Engineer: The target is a bacterial DUF2750 domain-containing protein: MKKQNIQNSSYLQRERNFLSTITSEDTFQVIIGNDGSSTLLLWQDEYYMESYLNSCKTPIRLNKVDTVYFLKWMKENHQEMNYAIHPAFGQESPKLSTKELSEKIIEKMESDGDFYDTLRANNLL

The starting binder is a nanobody: QLQLVESGGGLVQAGGSMRLSCAASRNDNLNGMGWHRQAPGKQRELVAKIYFINTTYADSVKGRFTISRDNTKNTVYLQMNSLKVEDTAVYYCAADVGRRGTIYWGQGTQVTVSS

Co-folded model of the target and the binder:
């Protein structure tokens, strides 16, 4: 019920849930789908990813990477990629630039306080 | 924690082909996987790695070896073509895990290329 409700909720609610989940100590990772385009698909939870893939015909390569590793990867190597947070079947998912996405994640980590030293240690501030 | 299971090694003639597989027991925080090799009397060296969507090859295998992974599985493959006697080594699967980048190693599989 809860997961199904977030799946169908407004984009802002999906974005907030995504940012909160990938910066939580218990779930500090990003699920990333790559269909070969310049847009990477992002989910916080396997349930949402699987729900999308069950409706999608295009082969999608998947990775589950650490959120700090993902931040470093974005900042160092891939400034021209776009990102779609929590795409859901039949719903619009705005595309974010590398700058827009990385700033949102870093801002969330800074607001939690516990990650400030981690951000400094990885040159992400 | 993380376990890596390698398969696919053995004996092959020079000029031949061989495919190695490595399955990880989990895929959470799995930043990348790859293959290293160690020939007798030499240091272990990188052969190929796939980190997220980026691939890297050692110069000595470029154009002959291809690293890939299954779309939905925790398995990485090394396709080795145009094998040379110099490719003879123990091949080790490696996985890079977590925020600190802990490297987990497989037990190794022998590849022997005969002339």
């Amino acid at each position: 019920m809860k997961k199904q409700n977030i799946q169908n909720s407004s984009y802002l609610q999906r974005e907030r849930n995504f940012l909160s989940t990938i910066t939580s100590e218990d779930t500090f990772q990003v699920i990333i789908g790559n269909d070969g385009s310049s847009t990477l698909l992002l989910w916080q939870d396997e349930y949402y990813m699987e729900s999308y893939l069950n409706s999608c015909k295009t082969p999608i390569r998947l990775n589950k990477v650490d959120t700090v590793y993902f931040l470093k990867w974005m900042k160092e190597n891939h400034q021209e990629m776009n990102y779609a947070i929590h795409p859901a079947f039949g719903q619009e998912s705005p595309k974010l630039s590398t700058k827009e996405l990385s700033e949102k994640i870093i801002e969330k980590m800074e607001s939690d306080g516990d990650f400030y030293d981690t951000l400094r240690a990885n040159n992400l501030l | 924690q993380l376990q890596l299971v390698e398969s696919g090694g053995g004996l092959v003639q020079a000029g031949g082909s061989m495919r190695l597989s490595c399955a990880a027991s989990r895929n959470d925080n799995l930043n990348g996987m790859g293959w290293h090799r160690q020939a007798p009397g030499k240091q272990r060296e990188l052969v190929a790695k796939i980190y997220f969507i980026n691939t890297t090859y050692a110069d000595s295998v470029k154009g002959r070896f291809t690293i890939s992974r299954d779309n939905t599985k925790n398995t990485v493959y090394l396709q080795m073509n145009s094998l040379k006697v110099e490719d003879t080594a123990v091949y080790y699967c490696a996985a890079d895990v977590g925020r600190r980048g802990t490297i987990y190693w497989g037990q190794g599989t022998q590849v022997t290329v005969s002339s």

How does it sit?

Analyst: All structures and binding effects here are computed, not measured. Numbering is sequential along each chain, not an antibody scheme. CDR1 hydrogen-bonds to the target's strands at Gln29, Lys64 and Asp66. CDR2 covers a largely hydrophobic patch including target Ile32, Tyr69, Phe70 and Trp73, while CDR3's Arg99 forms a salt bridge with target Glu25.

Engineer: Give a verdict on binder Ile53 to Gln: tighter, looser or the same?

Analyst: Looser, by prediction. This CDR2 isoleucine rests against target Asn34 and Trp73. The variant has no reliable pose, but a polar amide probably suits that aromatic ring less well.

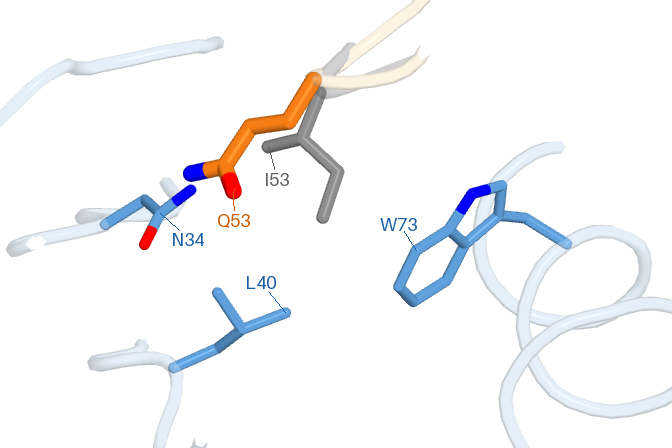
Ile53 to Gln overlaid on the earlier pose, with the old side chain gray, the new orange, and target Asn34, Leu40 and Trp73 blue. The close-ups each come from a single predicted structure, whose polar contacts are dashed; the text goes by what most predictions agree on, which may be fewer bonds.

Engineer: Would Asn54 to His be preferred over the parent sequence, our best so far?

Analyst: No, the parent is predicted to bind better. Its Asn54, in CDR2, hydrogen-bonds to target Trp73. A bulkier ring may not reproduce that bond, though the variant's placement is uncertain.

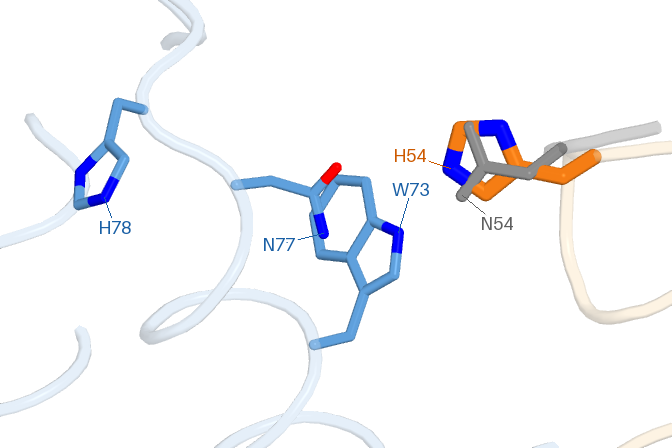
Asn54 to His, with target Trp73, Asn77 and His78.

Engineer: Does Leu30 to Ile, in CDR1, hold the target more firmly?

Analyst: No, less firmly in the model, with no dependable pose. Leu30 pairs backbone to backbone with target Lys64, and branching nearer the main chain could disturb that pairing.

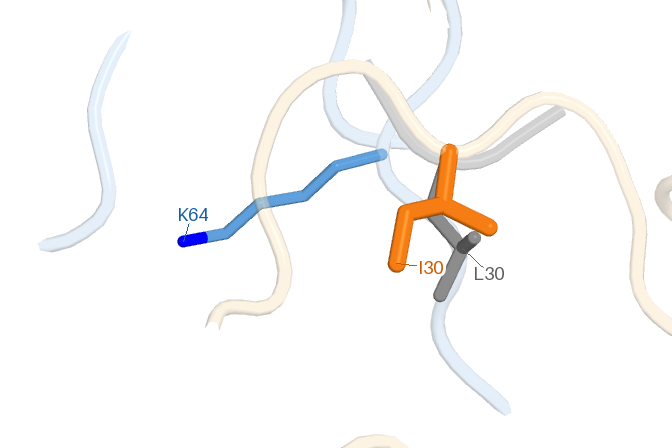
Leu30 to Ile, with target Lys64.

Engineer: What is the verdict on Asp28 to Trp with Tyr51 to Leu?

Analyst: Predicted binding is looser. CDR1's Asp28 hydrogen-bonds to target Gln29 and forms a salt bridge with Lys64, while CDR2's Tyr51 lies against target Tyr69. The variant cannot be placed reliably, and either swap could be responsible.

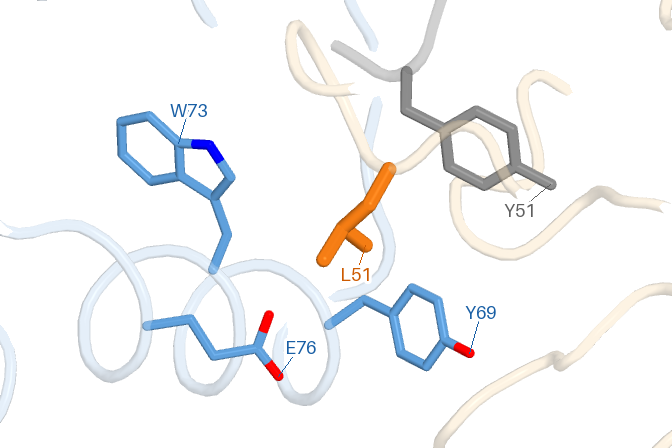
Tyr51 to Leu, with target Tyr69, Trp73 and Glu76.

Engineer: Would Asn31 to Trp plus Asn54 to Gln be preferred?

Analyst: No, the predictions favor the parent. CDR1's Asn31 bonds to the backbone of target Asp66 and touches Tyr69, and binder Asn54 bonds to target Trp73. Larger side chains may not fit, but no clear pose shows which matters.

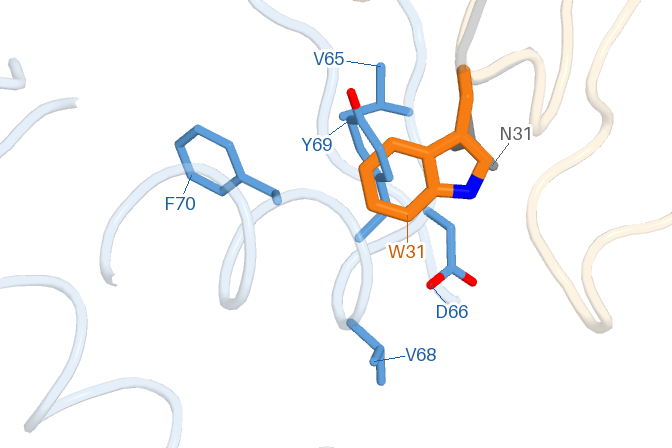
Asn31 to Trp overlaid on the parent's pose, with target Val65, Asp66, Val68, Tyr69 and Phe70.

Engineer: Does Asn29 to Val with Ile53 to Tyr give a firmer hold?

Analyst: No, a weaker one is expected, with the pose unresolved. Valine lacks the amide that CDR1's Asn29 offers the backbone of target Phe28, and tyrosine might crowd target Trp73. This step cannot separate those effects.

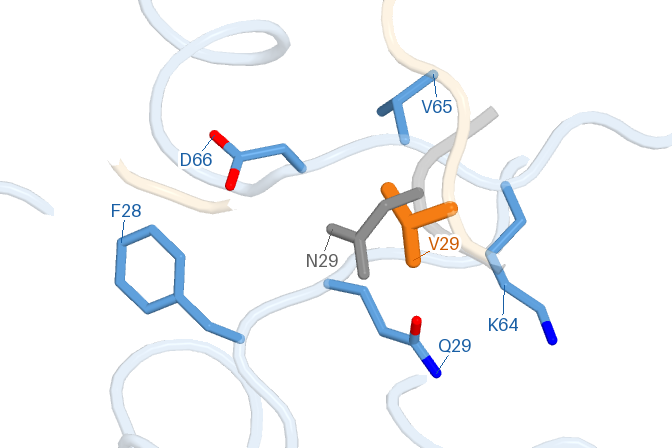
Asn29 to Val, with target Phe28, Gln29, Lys64, Val65 and Asp66.

Engineer: Tyr51 to Asp with Phe52 to Ile, both in CDR2: tighter, looser or the same?

Analyst: Far tighter, by prediction, and this becomes the parent sequence. Ile52 keeps phenylalanine's contacts with target Ile32, Asn63 and Trp73, and its backbone bonds to Asn34. Binder Asp51 leaves target Tyr69 and only grazes Arg61 and Asn63. CDR1 gains bonds along target Asn63 to Asp66, although binder Asn31 and Asn54 lose their earlier ones. Shedding bulk may let the loops settle better, but neither swap earns the credit alone.

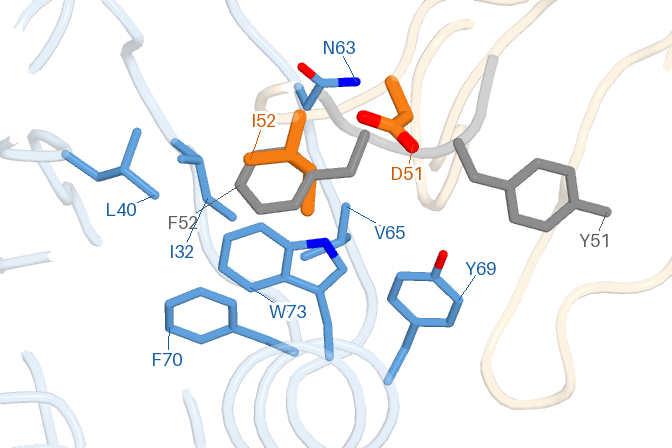
Tyr51 to Asp and Phe52 to Ile, with target residues including Ile32, Asn63, Tyr69 and Trp73.

Engineer: Would Asn27 to Val, in CDR1, be preferred over that parent?

Analyst: No, the parent binds better in the model. Both residues lean on target Lys64, and binder Arg99 even gains contact with target Phe28, so the contacts don't explain the decline.

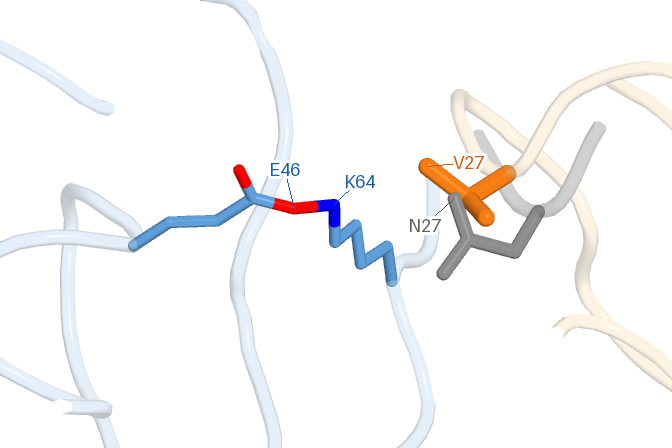
Asn27 to Val, with target Glu46 and Lys64.

Engineer: I'm curious whether Asn31 to Val leaves the target more firmly bound.

Analyst: No, far less firmly, as computed. Asn31 now nestles against target Val65 and Tyr69, with its backbone bonded to Asn63. The variant finds no convincing pose, suggesting this spot needs a small polar residue.

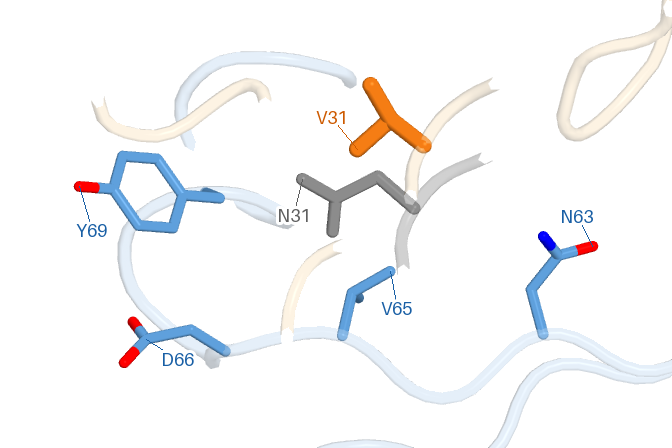
Asn31 to Val, with target Asn63, Val65, Asp66 and Tyr69.

Engineer: Your verdict on Asp96 to Met, in CDR3?

Analyst: About the same predicted binding, so Asp96 stays. Either residue only brushes target Tyr69, and a hydrogen bond to target Gln29 passes from binder Asp28 to Asn29.

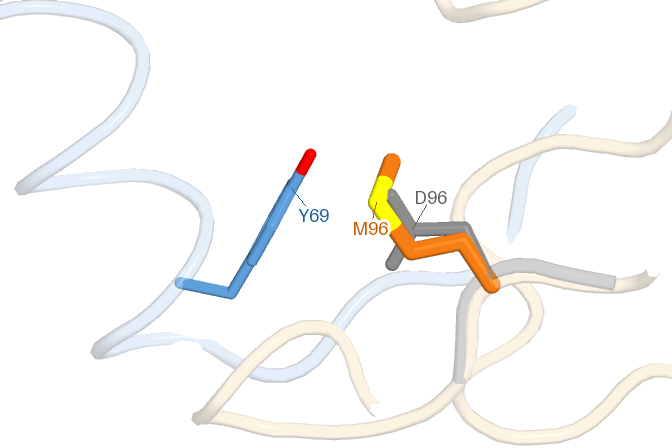
Asp96 to Met, with target Tyr69.

Engineer: Would Asp28 to Phe engage the target better?

Analyst: No, it is predicted to bind worse. The links to target Gln29 and Lys64 vanish, and phenylalanine finds no stable partner. The pose shifts, and CDR1 loses its backbone pairing with target Lys64 despite new contacts from binder Asn29. The acid probably helps position the loop.

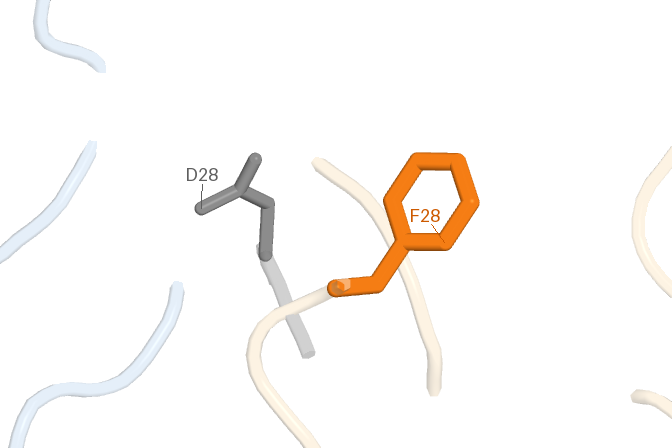
Asp28 to Phe, with the parent overlaid on the new pose and no target residue near enough to draw.

Engineer: Does Asn31 to Leu hold more firmly?

Analyst: No, far less firmly in the model, and without a trustworthy pose. Leucine is close to asparagine in shape, which suggests that polarity matters beside target Val65 and Tyr69.

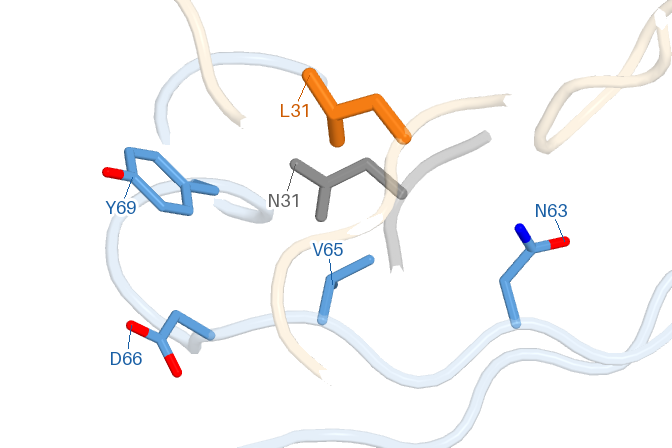
Asn31 to Leu, with target Asn63, Val65, Asp66 and Tyr69.

Engineer: Ile52 to Gln: tighter, looser or the same?

Analyst: About the same, by prediction, so Ile52 stays. Glutamine trades contacts with target Ile32, Asn34, Asn63 and Trp73 for hydrogen bonds to Arg61 and the Lys64 backbone, plus contact with Val65. The pose is different, so the two residues aren't doing the same job.

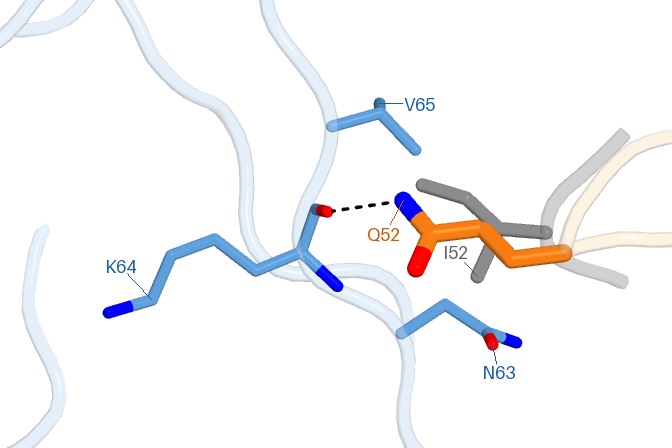
Ile52 to Gln, with the parent overlaid on the new pose beside target Asn63, Lys64 and Val65.

Engineer: Would Asn54 to Asp be preferred?

Analyst: No, neither is expected to bind better, and the parent stays. Asn54 now just skims target Arg61, whereas aspartate hydrogen-bonds to Trp73. Other contacts form and break, mostly in CDR1, perhaps cancelling out.

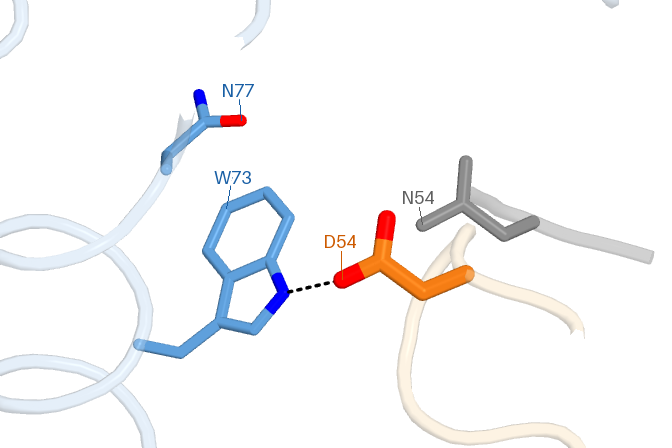
Asn54 to Asp, with target Trp73 and Asn77.

Engineer: Is the target held more firmly with Ile53 to Ser?

Analyst: No, less firmly, as modelled. Ile53 presses against target Trp73 and Met81, and its backbone bonds to Arg61. Serine hardly reaches target Asn34 and Trp73, so lost hydrophobic contact is a likely cause.

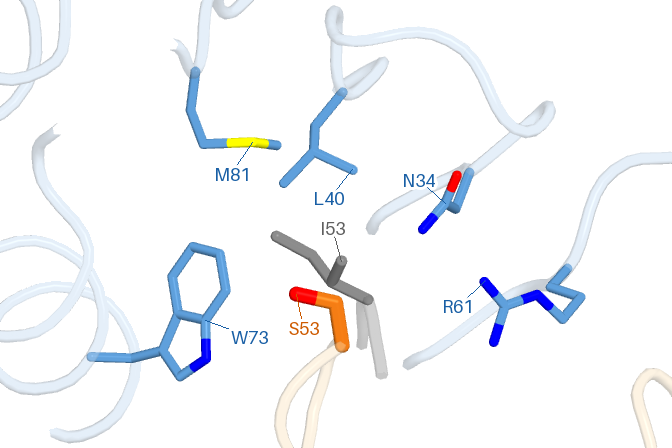
Ile53 to Ser, with target Asn34, Leu40, Arg61, Trp73 and Met81.

Engineer: And the verdict on Leu30 to Asn?

Analyst: Tighter, by prediction, making this the parent sequence. Asn30 keeps the backbone pairing with target Lys64, adds a side-chain bond to that backbone, and touches Asn63. The pose shifts: binder Arg26 gains a salt bridge with target Asp66, while binder Asn29 loses its bonds to that strand. An amide plausibly helps by engaging exposed backbone, as leucine and isoleucine side chains cannot.

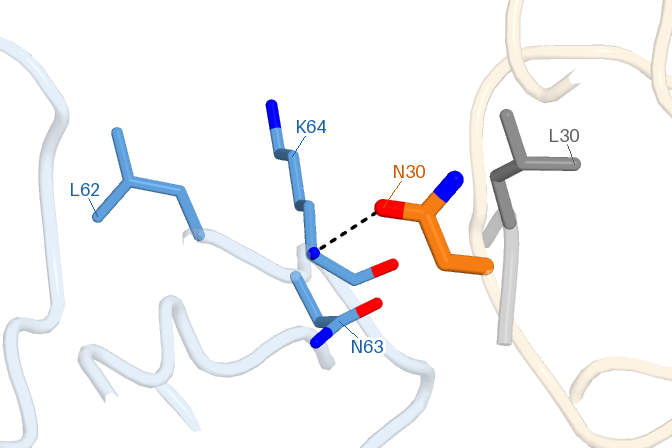
Leu30 to Asn, with target Leu62, Asn63 and Lys64.

Engineer: Would Arg26 to Lys with Ile52 to Leu be preferred?

Analyst: No, the parent is predicted to bind far better. CDR1's Arg26 pairs with target Asp66, and binder Ile52 now fits among target Ile32, Val65, Tyr69, Phe70 and Trp73. Both swaps keep the chemistry but alter shape. With no settled pose, neither can be singled out.

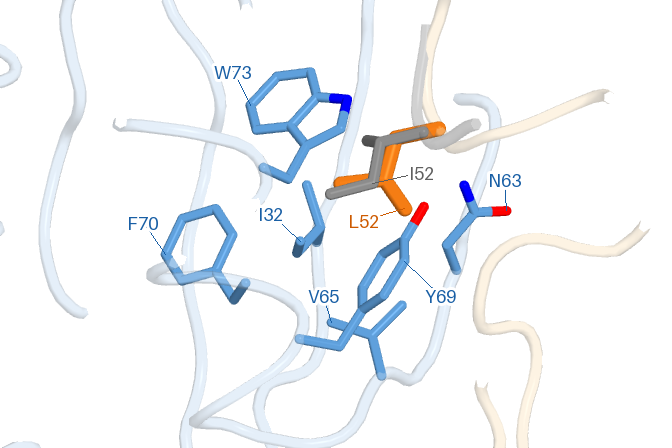
Ile52 to Leu, with target Ile32, Asn63, Val65, Tyr69, Phe70 and Trp73.

Engineer: Does Ile52 to Leu with Gly101 to Ser hold more firmly?

Analyst: No, far less firmly in the model, again with uncertain placement. The backbone of CDR3's Gly101 bonds to target Lys72, and serine might restrict its geometry. Leu52 is a suspect because this step shares it with the previous one, but it never appears alone.

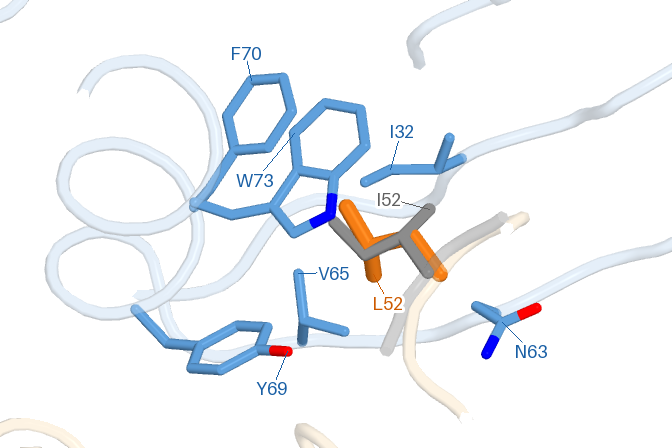
Ile52 to Leu, beside target Ile32, Asn63, Val65, Tyr69, Phe70 and Trp73.

Engineer: Which design ranks best overall?

Analyst: The one carrying Leu30 to Asn, Tyr51 to Asp and Phe52 to Ile: QLQLVESGGGLVQAGGSMRLSCAASRNDNNNGMGWHRQAPGKQRELVAKIDIINTTYADSVKGRFTISRDNTKNTVYLQMNSLKVEDTAVYYCAADVGRRGTIYWGQGTQVTVSS

It is predicted to bind far better than the start, with moderate confidence in its interface.

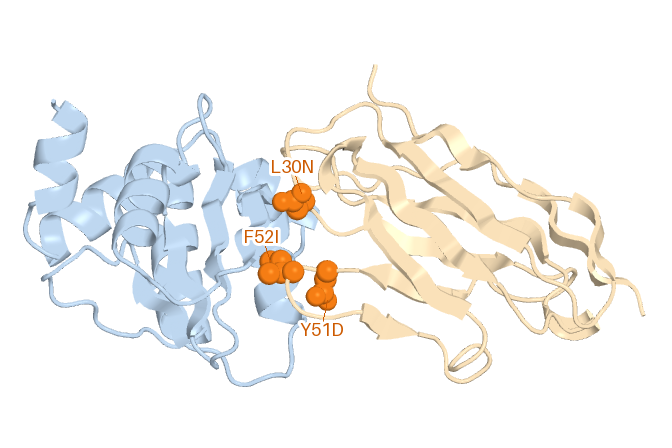
The final complex, with the target pale blue, the binder pale orange and the changed side chains as orange spheres.

Engineer: What does this target want from a binder?

Analyst: The predictions favor a polar CDR1 along the target's strands: Asn30 and Asn31 bonding to the backbone of target Lys64 and Asp66, supported by binder Arg26 and Asp28. In CDR2 they favor Ile52 and Ile53 on the hydrophobic patch around target Trp73, with binder Asp51 hydrogen-bonding to that tryptophan. CDR3 supplies complementary charges, Asp96 to target Lys72 and Arg100 to target Glu25, though no step tests those pairings in this pose.

They argue against hydrophobic residues at binder position 31 in particular, and against valine at 27, aromatics at 28, histidine at 54 and polar residues at 53. Even a conservative swap such as Ile52 to Leu deserves caution.